# Editing a minibinder against ribosomal protein uL10

The surface this binder covers is a patch of helix, strand and loop, where exposed hydrophobic side chains lie among charged ones. It belongs to large ribosomal subunit protein uL10 from Amygdalobacter. All structures and binding effects here are model predictions, not experimental findings.

Target sequence: MPSSKAFESKQAVVNELKELFSNAETIVLADYRGLTVEQDTEMRKALRENGVSYHIYKNRLAKIAAKEAGLEGLCDLLQGPTAFAISNEDAVAPARLLKQYNEKFKLPVLKGGANAGVVLSVDKIKELANIPDMTTLRTKLAYSLVSPITKLAMTLKAVSEKQGEAAPETASAPEA

Starting binder, 70 residues: PDLDWLWEEYAELLDLFEEYVDEGDPEYERIYRRFKKFNSLLIKAEDDDEYFYEAWEAYEYLKAMLEEAQ

Predicted starting complex, target first:
């Protein structure tokens, strides 16, 4: 079958990636080295069953596609062998599933990704992974619109219970 | 080519294997066993460079097997 990914030219791979990046709701990058064949195939099956595209692309080709799709910030994450878990619909599934397998097997190691056209650090992808579905995400967005004061109060209470030191009331802080 | 390149080839060959070789194929178990050998040598090579050439040999053998299975 001549249309398989294994037989595609480099330009065809870049074009495929560019389309994937442009249409993606969420992209998660991971380092898969060290997974046994059994673990890797189990993980790939789970991703496939949840509508998450999972493939390996050469970093040089992925950098070209990322620049052309307006995701240049991904280029900094493309160091070493990289797998791409991509979903067009479920904003959380790629992050959730890869994090679940990292917890189960200690691999793959998350590198970061992108959501809704915004490049995210590995820490932000891990936070995204904790959100179970779109209903929860919509609820969290509504909460974020309610009050920055509520977020500050929760942070202040947590710090107070832990240490009892100076209250963090200085200049407006970036988001947690 | 280095060990990172070989890891990328492993992952591409695994993708090819899943696409072209069904679990019911008579060659499935034979190819799968060779993937396990290649994978284990890659993991060893991360800790000990002496395994790189063994991993490369396993790669060449597996690549030939998959090309014949197409």
């Amino acid at each position: 079958m001549p249309s398989s990914k294994a037989f595609e030219s480099k330009q065809a791979v870049v074009n495929e990636l560019k389309e994937l990046f442009s249409n993606a709701e969420t992209i998660v990058l991971a380092d898969y080295r060290g997974l046994t064949v059994e673990q890797d195939t189990e993980m790939r099956k789970a991703l496939r069953e949840n509508g998450v595209s999972y493939h390996i692309y050469k970093n040089r080709l992925a950098k070209i596609a990322a620049k052309e799709a307006g995701l240049e910030g991904l280029c900094d994450l493309l160091q070493g062998p990289t797998a791409f878990a991509i979903s067009n619909e479920d904003a959380v599934a790629p992050a959730r599933l890869l994090k679940q397998y990292n917890e189960k097997f200690k691999l793959p190691v998350l590198k970061g990704g992108a959501n809704a056209g915004v490049v995210l650090s590995v820490d932000k992808i891990k936070e995204l992974a904790n959100i179970p579905d779109m209903t929860t995400l919509r609820t969290k967005l509504a909460y974020s619109l309610v009050s920055p004061i509520t977020k500050l109060a929760m942070t202040l209470k947590a710090v107070s219970e832990k240490q009892g030191e100076a209250a963090p009331e200085t200049a407006s802080a970036p988001e947690a | 080519p280095d060990l990172d390149w070989l890891w990328e080839e492993y992952a591409e060959l695994l993708d090819l294997f899943e696409e072209y070789v069904d679990e019911g194929d008579p060659e499935y178990e034979r190819i799968y066993r060779r993937f396990k050998k290649f994978n284990s040598l890659l993991i060893k090579a991360e800790d000990d460079d002496e395994y790189f050439y063994e991993a490369w040999e396993a790669y060449e053998y597996l690549k030939a097997m998959l090309e014949e299975a197409q």

The binder's first helix runs past the target's R33, P81, K58, I56 and R44, while its second helix gathers around the target's V37. In each round, a script edits the working design, the best so far, and the result is compared with it.

## Round 1: L14→F

What happens when a leucine in the first helix becomes aromatic?

Predicted binding is improved, and L14→F is carried forward. The leucine rests against the target's D40 and R44; phenylalanine keeps both and also reaches V37. The broader ring probably covers this helical surface more fully, although the binder's W7 loses its contacts with the target's Y32 and P81.

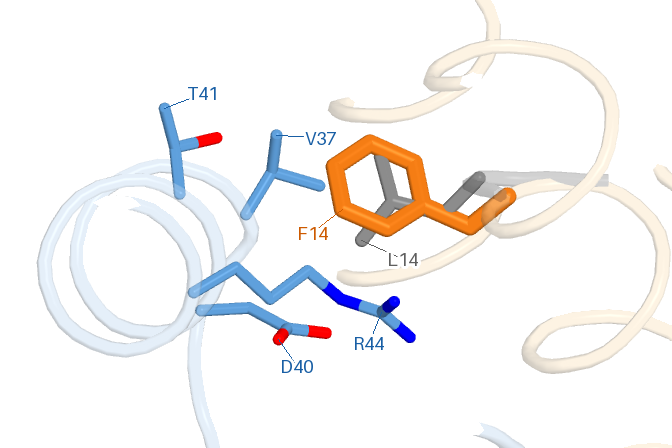
L14→F beside the target's V37, D40, T41 and R44, with the old side chain in gray, the new one in orange and target residues in blue. Each close-up shows one of several predicted models, with close polar atoms joined by dashes; the description keeps to bonds found in a majority of the models.

## Round 2: D15→F

How does phenylalanine fare one position along?

D15→F scores far below the working design and is dropped. The aspartate forms a salt bridge with the target's R44 and a hydrogen bond to the backbone of I56. Phenylalanine can make neither and only leans on H55, while the binder's F14 and E18 stop packing against R44. This site appears to need a polar partner.

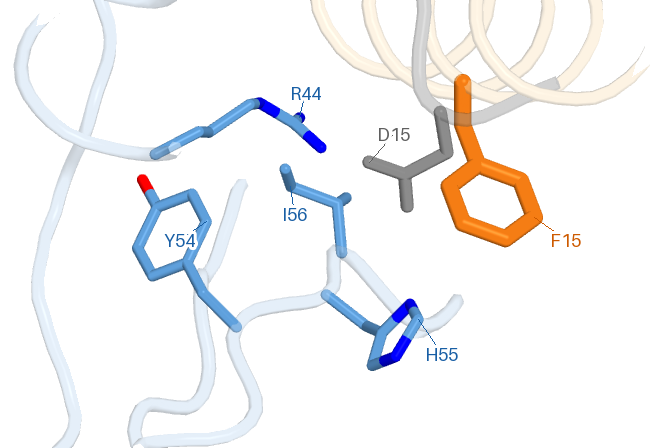
D15→F with the target's R44, Y54, H55 and I56.

## Round 3: E18→Q/Y32→W/N39→G

What comes of editing both contacting helices at once?

This variant is a much poorer predicted binder and is set aside. Q18 trades the glutamate's salt bridge with the target's R48, and its packing on R44, for a hydrogen bond to T41. G39 gives up the asparagine's hydrogen bond to the target's L35 backbone and its packing nearby. The binder's W32 keeps the target's V37 and adds E38. The lost polar contacts are plausible causes, but this round cannot separate the edits.

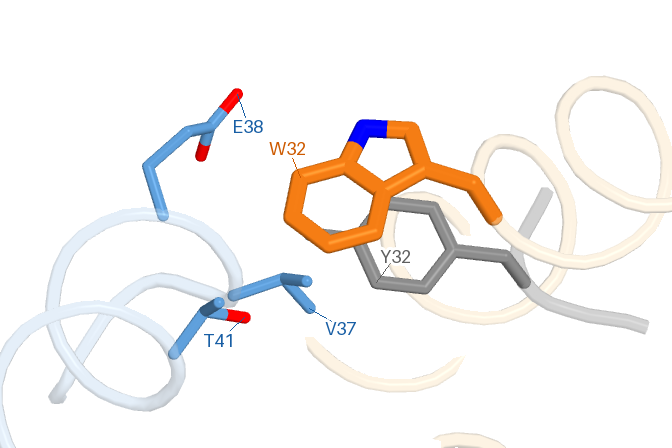
Y32→W near the target's V37, E38 and T41.

## Round 4: A11→G

What does removing a methyl group from the interface do?

A11→G scores above the working design and is kept. Alanine sits against the target's Y32 and I56, which glycine only grazes. The binder's W7 regains its contacts with the target's Y32 and P81, and its Y20 bonds to the backbone of the target's S3, though E8 loses its salt bridge with the target's K58. Glycine usually destabilizes a helix, but here it may let the helix settle more comfortably onto the target.

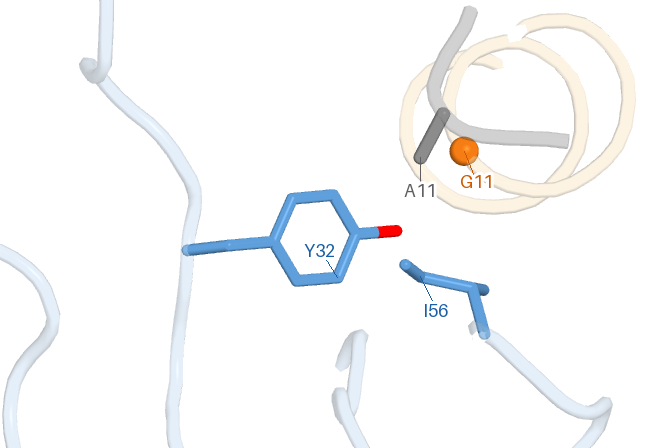
A11→G facing the target's Y32 and I56.

## Round 5: E12→M/L16→A/Y32→W

How does the design respond to methionine, alanine and tryptophan together?

Predicted binding is essentially unchanged, so the working design stands. M12 lies against the target's I56 and K58, giving up the glutamate's salt bridge with K58, which the binder's E8 takes over. A16 loses the leucine's contact with the target's A6, while W32 spreads from the target's V37 onto E38 and T41. Gains and losses may cancel.

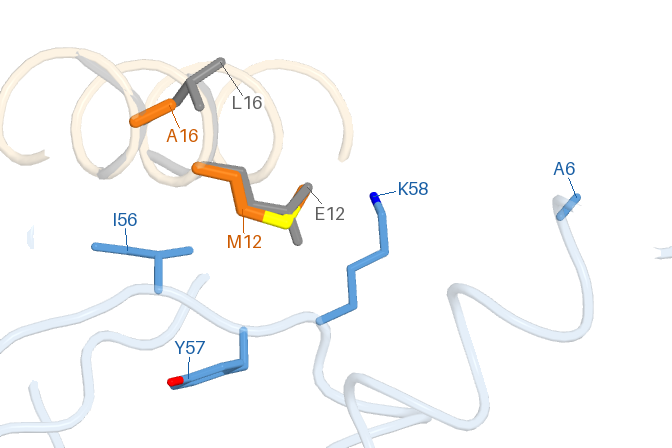
E12→M and L16→A with the target's A6, I56, Y57 and K58.

## Round 6: E12→M/F35→M/I43→A

And if the same methionine comes with two edits in the second helix?

The result is a better predicted binder, and all three edits are carried forward. M12 again packs against the target's I56 and K58, and E8 again pairs with K58. M35 replaces phenylalanine against the target's V37, A43 lets go of the target's G34, and the binder's F14 now touches T41. Methionine's flexible, nonpolar chain plausibly suits I56 and the hydrocarbon stem of K58, but no single edit can be credited.

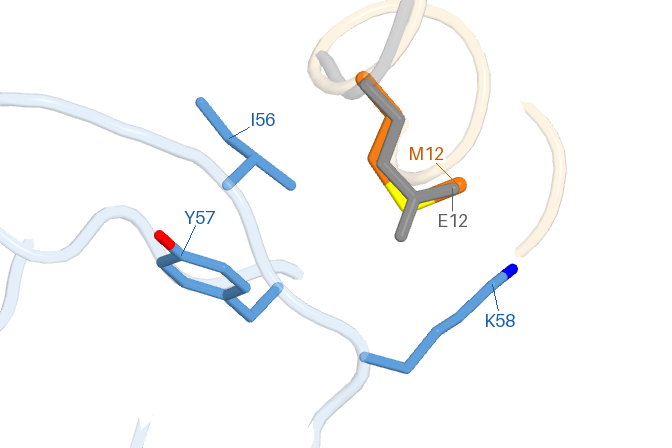
E12→M beside the target's I56, Y57 and K58.

## Round 7: E29→D

Does shortening an acidic side chain in the second helix matter?

E29→D scores about level with the working design and is not kept. Neither residue makes a lasting contact with the target, and the charge stays the same.

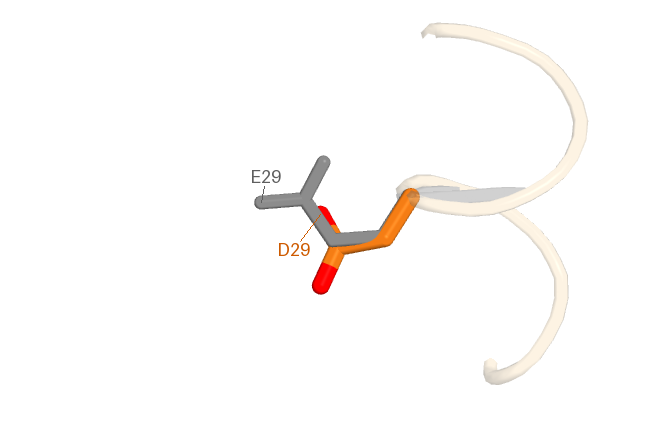
E29→D, with no target residue close enough to draw.

## Round 8: Y32→F

What is the effect of removing the hydroxyl from the binder's Y32?

Predicted binding is about the same, and tyrosine stays. Phenylalanine still rests on the target's V37 and also touches E38, suggesting that the hydroxyl contributes little.

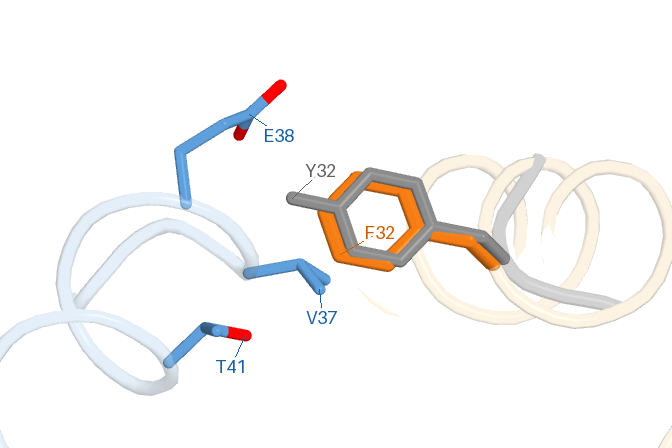
Y32→F near the target's V37, E38 and T41.

## Round 9: Y32→N

What about a small polar residue at that position?

Y32→N also leaves predicted binding roughly unchanged and is not adopted. Asparagine scarcely reaches the target's V37, so the ring itself seems dispensable, perhaps because the binder's Y10, F14, M35 and K36 also surround that valine.

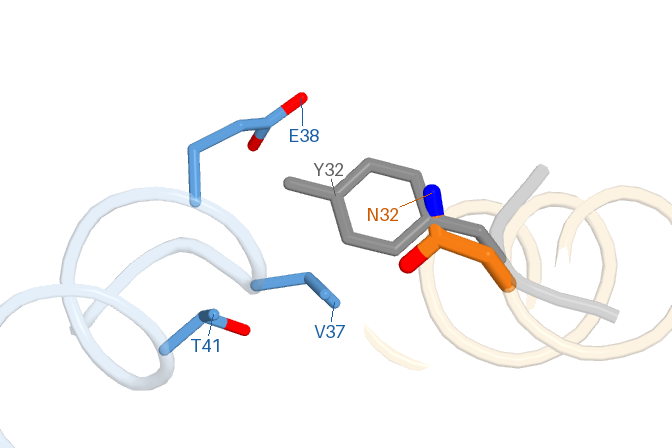
Y32→N with the target's V37, E38 and T41.

## Round 10: E8→H

How does histidine compare with glutamate at binder position 8?

The two score about alike, so E8 remains. Histidine preserves the packing on the target's K58 and P81 and exchanges the K58 salt bridge for a hydrogen bond to the Y57 backbone. The new bond may offset the loss, or the binder's E9, also paired with K58, may suffice.

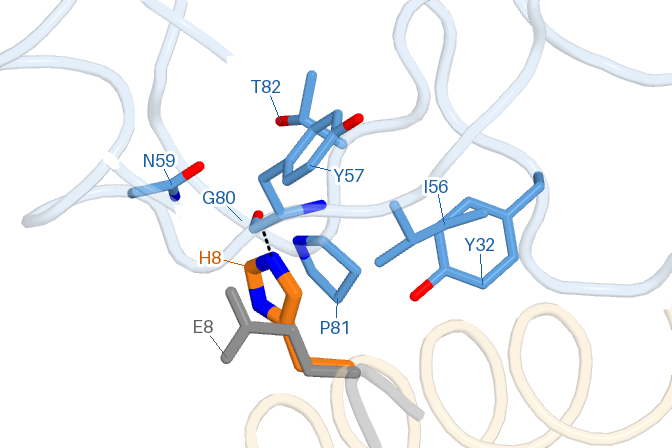
E8→H among the target's Y32, I56, Y57, G80 and P81.

## Round 11: L66→I

Does an edit in the third helix register?

L66→I is neither a better nor a poorer predicted binder and is left out. Neither side chain holds a contact with the target. A salt bridge appears between the binder's E18 and the target's R44, without evident benefit.

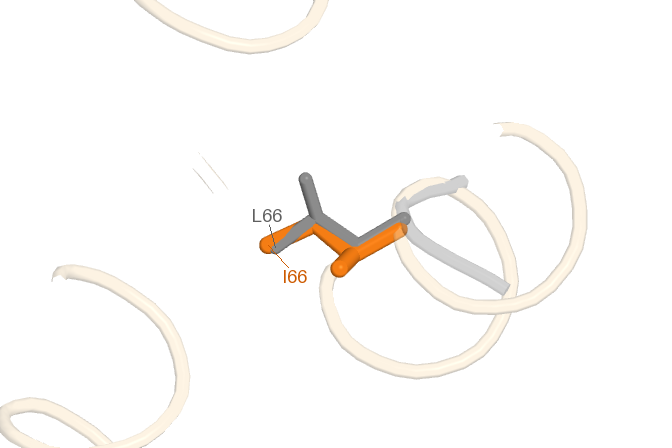
L66→I, with no target residue near enough to show.

## Round 12: E8→A/Y10→R/D15→N

What follows when the first helix loses two acids and gains an arginine?

Predicted binding is greatly reduced, and the edits are discarded. A8 loses the salt bridge with the target's K58 and only brushes P81. R10 leaves the target's V37 to pair with D40 and bond to the L35 backbone. N15 still hydrogen bonds to the target's I56 backbone, but its salt bridge with R44 becomes a neutral hydrogen bond. Shifting charge toward positive beside a lysine and an arginine is a likely cost, though the blame cannot be assigned to one edit.

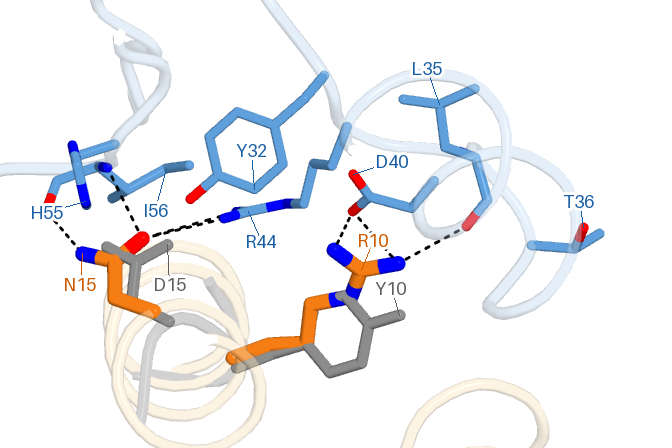
D15→N and Y10→R with the target's L35, D40, R44, H55 and I56.

## Round 13: Y10→F

What does phenylalanine do in place of the binder's Y10?

It scores on a par with the working design, which keeps its tyrosine. Both rings lie against the target's V37, so the hydroxyl appears unnecessary.

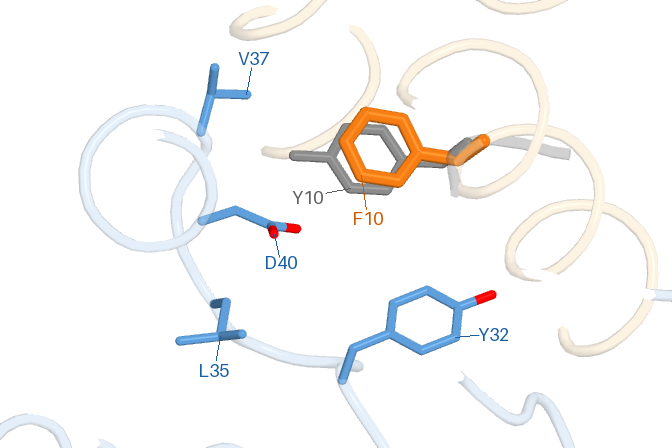
Y10→F near the target's Y32, L35, V37 and D40.

## Round 14: M35→L

How does leucine compare with methionine in the second helix?

With M35→L, predicted binding is practically unchanged, and methionine is retained. Either side chain gives the target's V37 a nonpolar neighbor, and the exact shape seems to matter little.

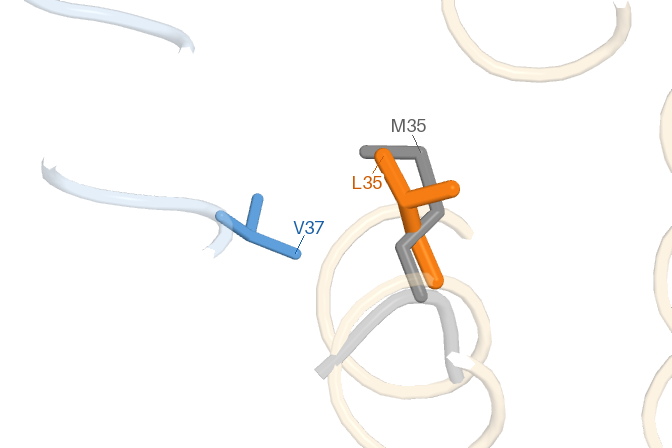
M35→L beside the target's V37.

## Round 15: D15→P

What happens with proline at binder position 15?

D15→P scores below the working design and is dropped. Proline hardly touches the target's R44 and loses the aspartate's salt bridge, its contact with H55 and its bond to the I56 backbone. It also tends to distort helices. New contacts from the binder's W5 and E9 to the target's K58 apparently do not compensate. As with phenylalanine, the missing polar interactions are a likely cause.

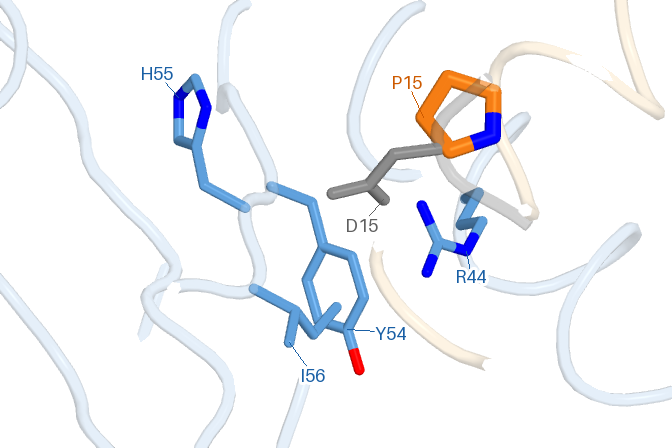
D15→P with the target's R44, Y54, H55 and I56.

## Round 16: D4→V

What does valine do near the start of the first helix?

Predicted binding stays about the same, so D4→V is not kept. Valine remains against the target's P81 but cannot form the aspartate's salt bridge with R33. That pair lies toward the edge of the interface, where water may weaken its contribution.

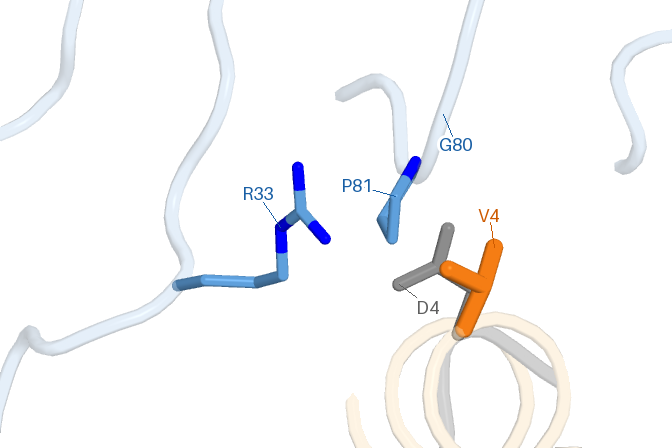
D4→V near the target's R33, G80 and P81.

## The resulting design

The best design overall comes from round 6 and carries A11→G/E12→M/L14→F/F35→M/I43→A. It is a far better predicted binder than the start, and its interface is modelled with confidence.

Final sequence: PDLDWLWEEYGMLFDLFEEYVDEGDPEYERIYRRMKKFNSLLAKAEDDDEYFYEAWEAYEYLKAMLEEAQ

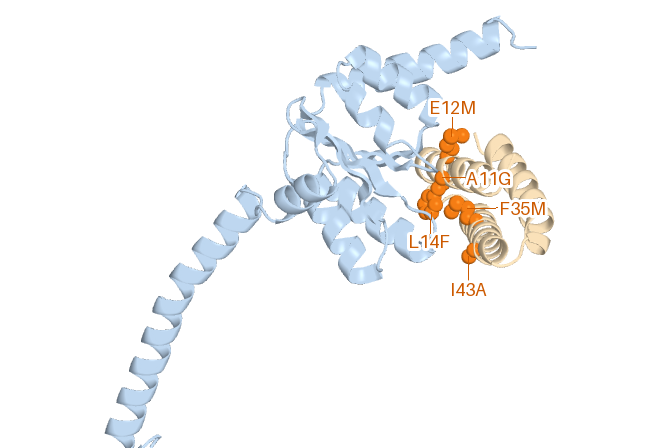
The whole final complex, with the target in pale blue, the binder in pale orange and side chains that differ from the start as orange spheres.

## What this target wants from a binder

The predictions favor a first helix that carries most of the interface. Aspartate at binder position 15 pairs with the target's R44 and bonds to the I56 backbone, and every variant replacing it scores lower. Beside it, they favor phenylalanine over leucine at 14, spanning the target's V37 to R44, and glycine over alanine at 11.

Methionine at 12 fits against the target's I56 and K58, though its benefit appears only together with M35 and A43. The binder's W7 lies on the target's R33 and P81 but is never varied. Its E18 and N39 look worth keeping for their bonds to the target's R48 and L35, although they are only tested within a combined change.

Around the target's V37, either aromatic tried serves at binder position 10, methionine or leucine serves at 35, and position 32 is permissive. The salt bridges from binder positions 4 and 8 can each be replaced by other contacts. The predictions argue against phenylalanine or proline at 15, and against stripping several polar anchors or acidic charges from this face at once.